Q: The target is an antitoxin SocA-like Panacea domain-containing protein.

Target sequence: MINAVKTYSVFEVADWFLNKEAMQPKKLQKLVYYVQAWGNALLDTTIINNTNFEAWASGPISPEMRDKYFEYGSNDIELNDNLIIIENKKVSNLLNSVWVTYGDKDYIELEALSKSEYPWKQARGMLKEGERSSNVILNEDMKEFYTSIYMEG

Starting nanobody, numbered sequentially: DVQLVESGGGLVQPGGSLRLSCAASGRTSSLSFIGWFRQAPGKAREFVVAITSTGRTYDAVSLEGRFTISRDNAKNTVYLQINSLRPEDTAVYYCASEETYSGIIPVSDDFIDYWGQGTLVTVSS

Co-folded model of the target and the binder:
């Protein structure tokens, strides 16, 4: 189908945000998480095809992105001058929606927000705050929760 | 109960500039953003730029910074300055707005609540 939703690597999605602004890896992690989360809810599709988000003490984390951007620590990843074009209309709209919604928040706000939401909490289960975990945040939980927020609104 | 009226379209040469206006009226206080979409002949309508109620602006990456949006709150009018016009910018430009939603501000033509009638921009080739 010409209108079928296409899937993308976590790095393509990350680079799209880096076309917009330089930012710390921990902020980029949350933006990319919200693409997956809202993609499950609004597009009924697991948009990002090469990562599972894990319920770390610091909120949702892609291990693949952590590995790529480890060396930056708390420093900004530079603006990416290589223009990333997402040609799939539905995915492009999703990326813009996430950016408009979350792009002006700092990582502290995004971390607090994502840790207050069911998908992360569900994956944490009975773990204590601060306890290390690699438990996977389920795409089904993302779809259920973010659809419920949207439909109630 | 929101009306959007565009103006400023026309015929321009490549490399030229154009300024579009969108006058908003009615119950505009509940809008999450006002922005612009465009539709080229035979193509799907696509997002161009938006300005939110806080004044922050957003543009499609593919526009390479050639489009600048601004707002005059006193006149409830949004302006789109288009520079370095290219033939592929030929399209009907629509002013668009949507009511505030919970959790996310969807930037998709499927979620737009109010559309203007459109204004044609033609860039000769």
């Amino acid at each position: 189908m010409i209108n079928a939703v296409k899937t993308y690597s976590v790095f393509e999605v990350a680079d799209w945000f880096l076309n917009k602004e330089a930012m710390q890896p921990k902020k980029l992690q949350k933006l990319v998480y919200y693409v997956q989360a809202w993609g499950n809810a609004l597009l009924d599709t697991t948009i990002i095809n090469n990562t599972n988000f894990e319920a770390w003490a610091s909120g949702p984390i892609s291990p693949e992105m952590r590995d790529k951007y480890f060396e930056y620590g708390s420093n900004d990843i530079e603006l990416n001058d290589n223009l990333i074009i997402i040609e799939n209309k539905k995915v492009s709209n999703l990326l813009n929606s996430v950016w408009v919604t979350y792009g002006d928040k700092d990582y502290i706000e995004l971390e607090a927000l994502s840790k207050s939401e069911y998908p992360w909490k569900q994956a944490r289960g009975m773990l204590k705050e601060g306890e290390r975990s690699s438990n996977v945040i389920l795409n089904e939980d993302m779809k259920e929760f973010y659809t419920s927020i949207y439909m109630e609104g | 109960d929101v009306q959007l009226v565009e103006s400023g379209g026309g015929l321009v040469q490549p490399g030229g500039s154009l300024r579009l206006s969108c006058a908003a009226s009615g119950r505009t206080s509940s809008l999450s953003f006002i922005g612009w979409f465009r539709q080229a002949p035979g193509k799907a309508r696509e997002f161009v730029v938006a300005i939110t109620s806080t004044g922050r602006t957003y543009d499609a990456v593919s526009l390479e910074g050639r489009f600048t949006i601004s707002r005059d709150n006193a006149k409830n009018t949004v302006y789109l300055q288009i520079n370095s016009l290219r033939p592929e910018d030929t399209a009907v430009y629509y002013c668009a707005s949507e009511e505030t939603y919970s959790g996310i501000i969807p930037v998709s033509d499927d979620f737009i609540d109010y559309w203007g009638q459109g204004t044609l921009v033609t860039v000769s080739s």

A: All structures and effects here are predicted, and none rests on a binding measurement.

Q: What happens with arginine in place of Tyr58 and glutamate in place of Asp59, in the binder's CDR2?

A: Predicted binding is greatly reduced. Tyr58 lies against the target's Trp99 and Val100, and Asp59's backbone hydrogen-bonds to its Lys20. The mutant has no reliable placement, so its contacts are unknown, and the start remains the working design.

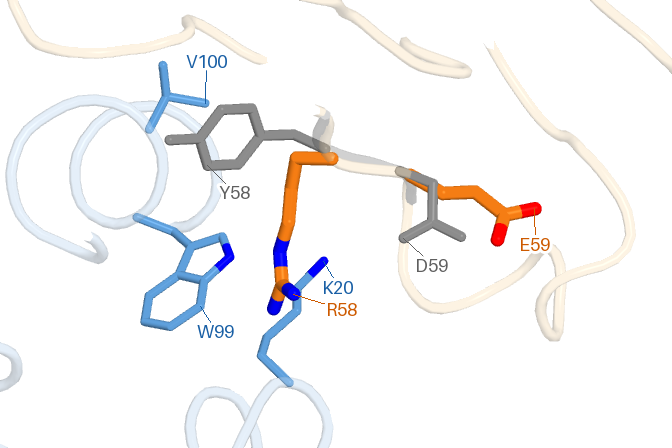
Arg58 and Glu59 are overlaid on the earlier pose near the target's Lys20, Trp99 and Val100, with old side chains gray, new ones orange and target residues blue. Only one of the repeated predictions is pictured each time, with dashes for its possible hydrogen bonds; the text follows the consensus of the predictions, so the two can differ.

Q: And phenylalanine in place of Tyr101 with aspartate in place of Ser108, in CDR3?

A: This mutant is predicted to bind more tightly and becomes the working design. Phe101 touches the target's Tyr150 as tyrosine does. Asp108 keeps serine's hydrogen bond to the target's Asn93 and adds a salt bridge to its Lys90, which the binder's Asp110 now also reaches. Charge pairing plausibly helps, though neither replacement is tested alone.

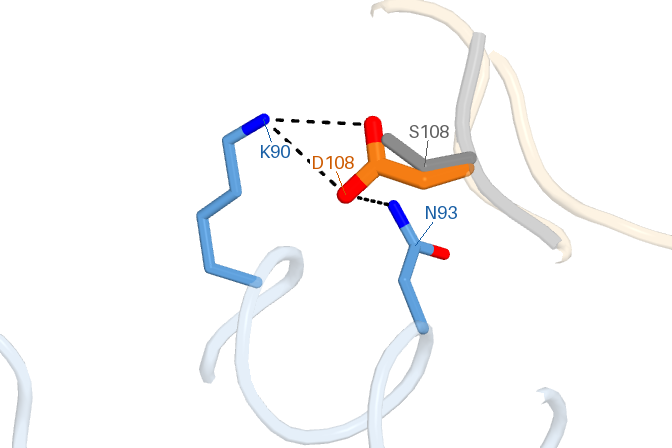
Aspartate replaces Ser108 beside the target's Lys90 and Asn93.

Q: What about tyrosine in place of Ile104 and proline in place of Val107, in CDR3?

A: The pair comes out far behind in the prediction, with no dependable pose. Ile104 normally nestles against the target's Trp38, Ser97 and Thr101, while Val107's backbone hydrogen-bonds to its Ser97. Tyrosine may be too bulky, and proline lacks a backbone NH to donate.

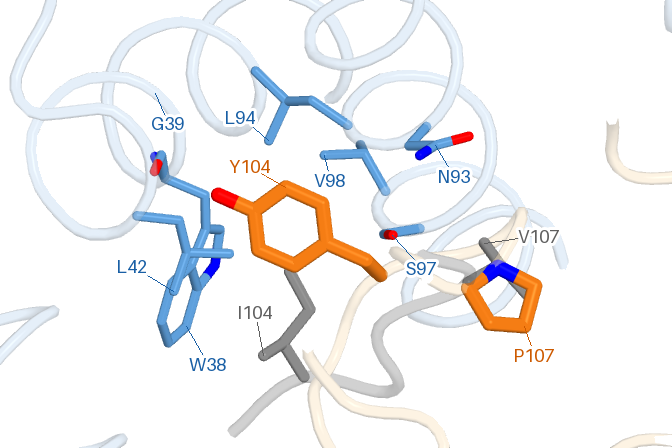
Tyr104 and Pro107 are overlaid on the earlier pose near the target's Trp38, Leu42, Asn93 and Ser97.

Q: How does tyrosine in place of Glu98, in CDR3, fare?

A: Predicted binding is reduced. Neither side chain touches the target consistently, so the contacts offer no explanation.

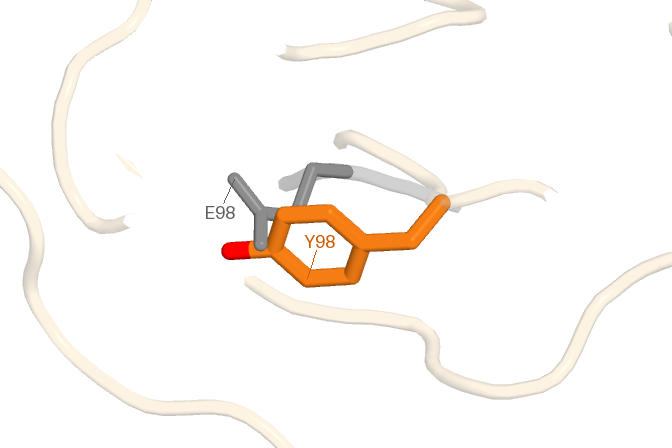
Tyrosine replaces Glu98, with no target residue near enough to draw.

Q: And glycine in place of Ser102 with leucine in place of Ile105, in CDR3?

A: This mutant is predicted to bind much more weakly. Ser102 touches the target's Gly153, whereas glycine only grazes its Trp38, Ile149 and Tyr150. Leu105 preserves isoleucine's contacts with the target's Val100 and Thr101, but the binder's Val107 loses side-chain contact with Ser97 and Val100 there. A more flexible or reshaped loop may sit less snugly.

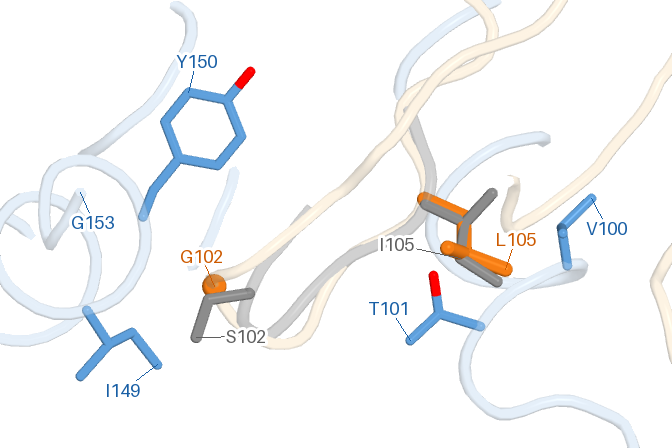
Gly102 and Leu105 appear with the target's Val100, Thr101, Ile149, Tyr150 and Gly153.

Q: What comes of glutamate in place of Thr100 and leucine in place of Pro106, in CDR3?

A: Predicted binding is improved, making this the working design. Binder position 100 has no lasting contact either way. Proline hardly reaches the target's Ser97, while leucine rests against its Tyr150, although the binder's Ser102 loses touch with the target's Gly153. Covering an aromatic ring with a nonpolar side chain could explain the gain, but glutamate may contribute.

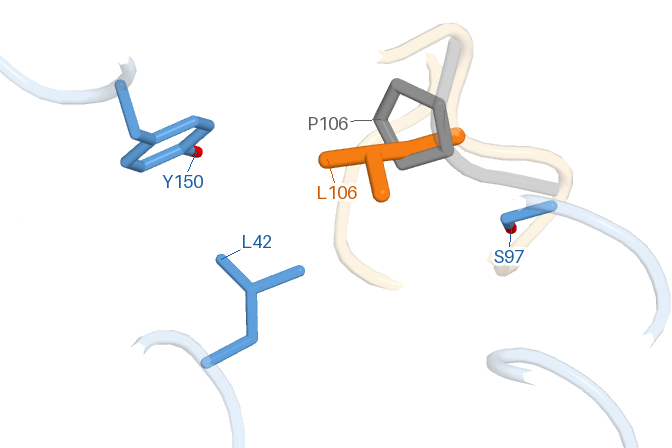
Leucine replaces Pro106 near the target's Leu42, Ser97 and Tyr150.

Q: What about aspartate in place of Arg56 and glycine in place of Tyr58, in CDR2?

A: The mutant comes out behind in the prediction. Arg56 forms a salt bridge with the target's Glu21 and a hydrogen bond to its Gly103 backbone. Aspartate loses both and puts a negative charge near the target's Asp104, which is probably unfavorable. Gly58 also gives up most of tyrosine's contact with the target's Trp99 and Val100. The binder's Asp59 gains a salt bridge to the target's Lys20, apparently too little to compensate.

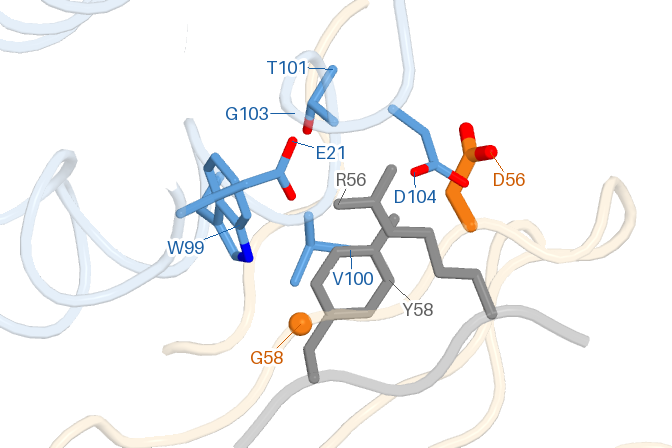
Asp56 and Gly58 appear with the target's Glu21, Trp99, Val100, Gly103 and Asp104.

Q: And threonine in place of Asp59 in CDR2, with leucine in place of Phe111 in CDR3?

A: Predicted binding is sharply reduced. Thr59 loses the backbone hydrogen bond to the target's Lys20, and Leu111 only brushes the target's Tyr150, which phenylalanine lies against. The framework's Phe47 also leaves the target's Asn96. Either replacement could be responsible.

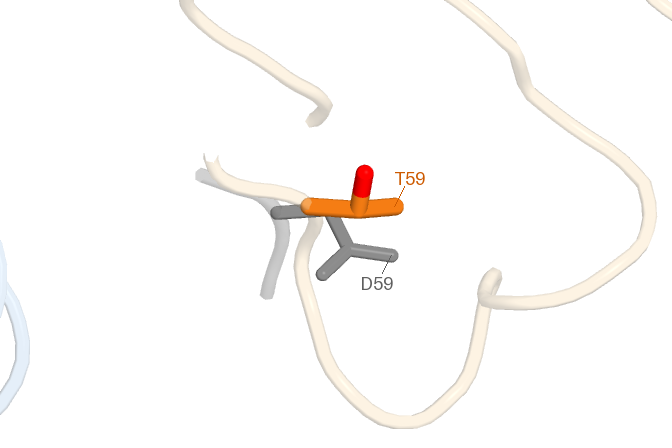
Threonine replaces Asp59, with no target residue near enough to draw.

Q: What does asparagine in place of Thr54 do in CDR2?

A: Predicted binding is essentially unchanged, and the working design keeps threonine. Asparagine hydrogen-bonds to the target's Asp104, where threonine has no stable contact. The new bond may merely substitute for one to water.

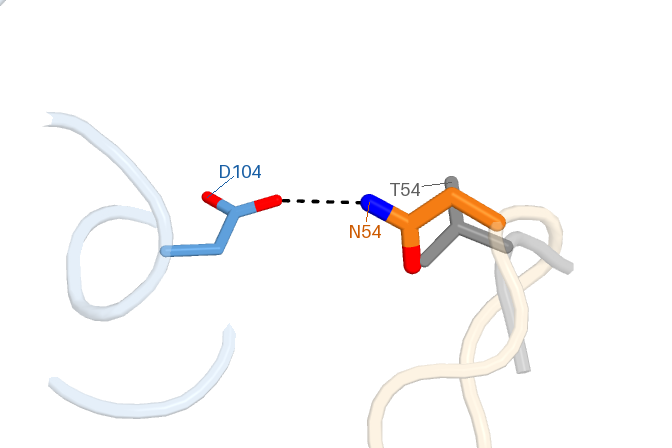
Asparagine replaces Thr54 beside the target's Asp104.

Q: How about tyrosine in place of Asp59 in CDR2, with valine in place of Ile104 in CDR3?

A: This pair is predicted to bind more weakly. Tyr59 only skims the target's Lys20 and Asn96, without the backbone hydrogen bond. Valine, a carbon shorter than isoleucine, still meets the target's Trp38 but no longer its Ser97 or Thr101, suggesting an underfilled site. The binder's Leu106 also parts from the target's Tyr150.

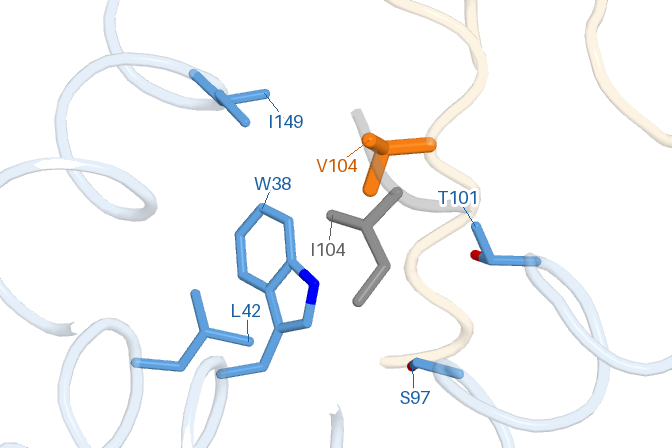
Valine replaces Ile104 near the target's Trp38, Leu42, Ser97, Thr101 and Ile149.

Q: And arginine in place of Asp108 with asparagine in place of Asp109, in CDR3?

A: The prediction puts this mutant far behind. The aspartates pair with the target's Lys90 and Lys89, respectively. Both salt bridges vanish, along with the hydrogen bond to the target's Asn93, and the binder shifts, leaving Arg108 faintly touching the target's Tyr150. Those lysines probably favor negative partners.

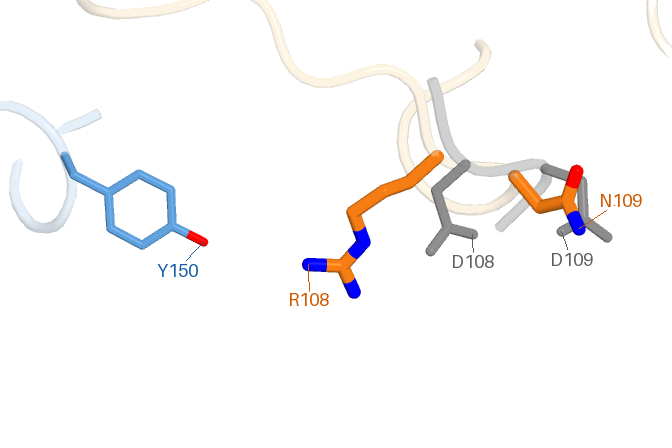
Arg108 and Asn109 appear with the target's Tyr150, with the old binder overlaid on the new pose.

Q: What happens with alanine in place of Phe33, in CDR1?

A: Predicted binding is greatly reduced, although neither residue makes steady contact with the target. The binder's Arg56 switches its salt bridge from the target's Glu21 to its Asp104, and the framework's Phe47 and Val61 lose the target's Asn96 and Asn19, respectively. Phenylalanine may support the binding loops from within.

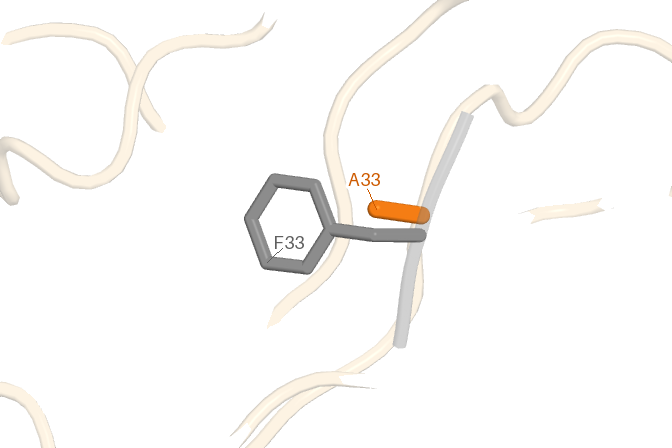
Alanine replaces Phe33, with no target residue near enough to draw.

Q: What about leucine in place of Ile104 and arginine in place of Val107, in CDR3?

A: This mutant is predicted to bind far more weakly, and its position on the target is uncertain. Leucine branches differently from isoleucine and may fit poorly by the target's Trp38. Arginine brings length and charge where compact valine lies against the target's Asn96, Ser97 and Val100. Their effects cannot be separated.

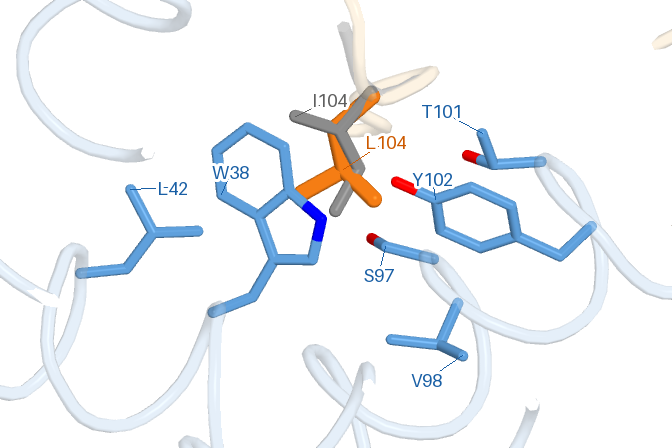
Leucine replaces Ile104 near the target's Trp38, Leu42, Ser97, Val98, Thr101 and Tyr102.

Q: And serine in place of Tyr58, in CDR2?

A: It comes out ahead in the prediction and becomes the working design. Serine trades the ring's contact with the target's Trp99 and Val100 for hydrogen bonds to its Lys20 and Asn96. The binder's Thr52, Thr54 and Arg56 now engage the target's Val100, Asp104 and Trp99, respectively. A small polar side chain seems to let CDR2 settle differently. Glycine has no hydroxyl and arginine is much longer, though each of those came with another replacement.

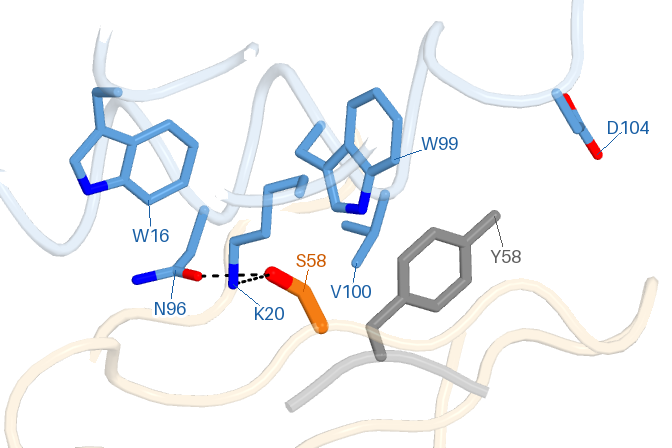
Serine replaces Tyr58 near the target's Lys20, Asn96, Trp99 and Val100.

Q: How does lysine in place of Thr52, in CDR2, fare?

A: Predicted binding is reduced. Lysine keeps threonine's contact with the target's Val100, hydrogen-bonds to the backbone of its Val100 and Thr101, and forms a salt bridge with its Asp104. However, the binder's Ser58 and Ile105 lose hydrogen bonds to the target's Lys20 and Ser97, respectively. Accommodating the long side chain may cost more than its bonds return.

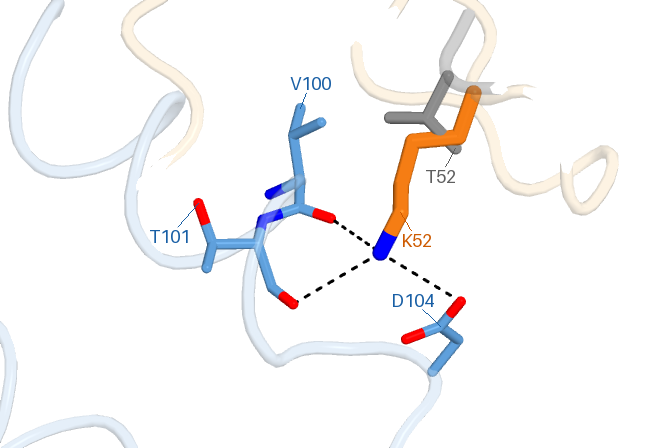
Lysine replaces Thr52 beside the target's Val100, Thr101 and Asp104.

Q: Which design is best overall?

A: The one carrying Ser58, Glu100, Phe101, Leu106 and Asp108. It is predicted to bind much more tightly than the start, with a confidently modelled interface.

Its sequence: DVQLVESGGGLVQPGGSLRLSCAASGRTSSLSFIGWFRQAPGKAREFVVAITSTGRTSDAVSLEGRFTISRDNAKNTVYLQINSLRPEDTAVYYCASEEEFSGIILVDDDFIDYWGQGTLVTVSS

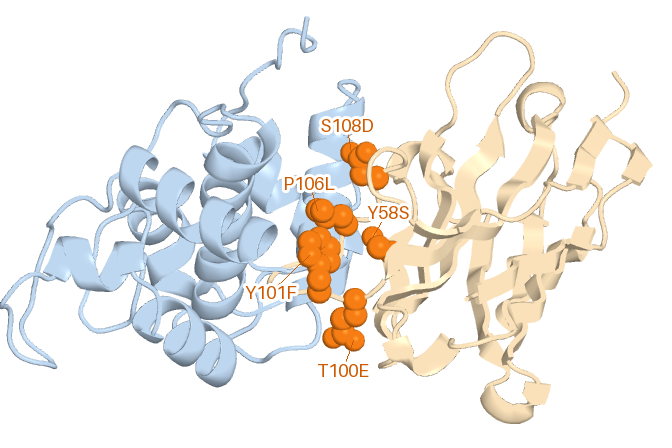
The final complex shows the target in pale blue and the binder in pale orange, with side chains that differ from the start as orange spheres.

Q: What does this target want from a binder?

A: In CDR3, the predictions favor acidic residues at 108 to 110, facing the target's Lys89 and Lys90. They favor Ile104 by the target's Trp38, with Ile105 and Val107 making backbone hydrogen bonds along its helix at Ser97 and Thr101. The nonpolar Phe101, Leu106 and Phe111 gather around the target's Tyr150.

In CDR2, they favor positive Arg56 opposite the target's Glu21, small polar Ser58 by its Lys20 and Asn96, and Asp59 also at Lys20. Many of these preferences come from paired replacements, so individual contributions remain uncertain.

The predictions argue against reversing charge at binder positions 56 or 108, reshaping 104 and 107, placing lysine at 52, or disturbing Phe33 and Glu98, despite their lack of steady target contact. An added bond can bring no predicted gain, especially when its neighbors lose theirs.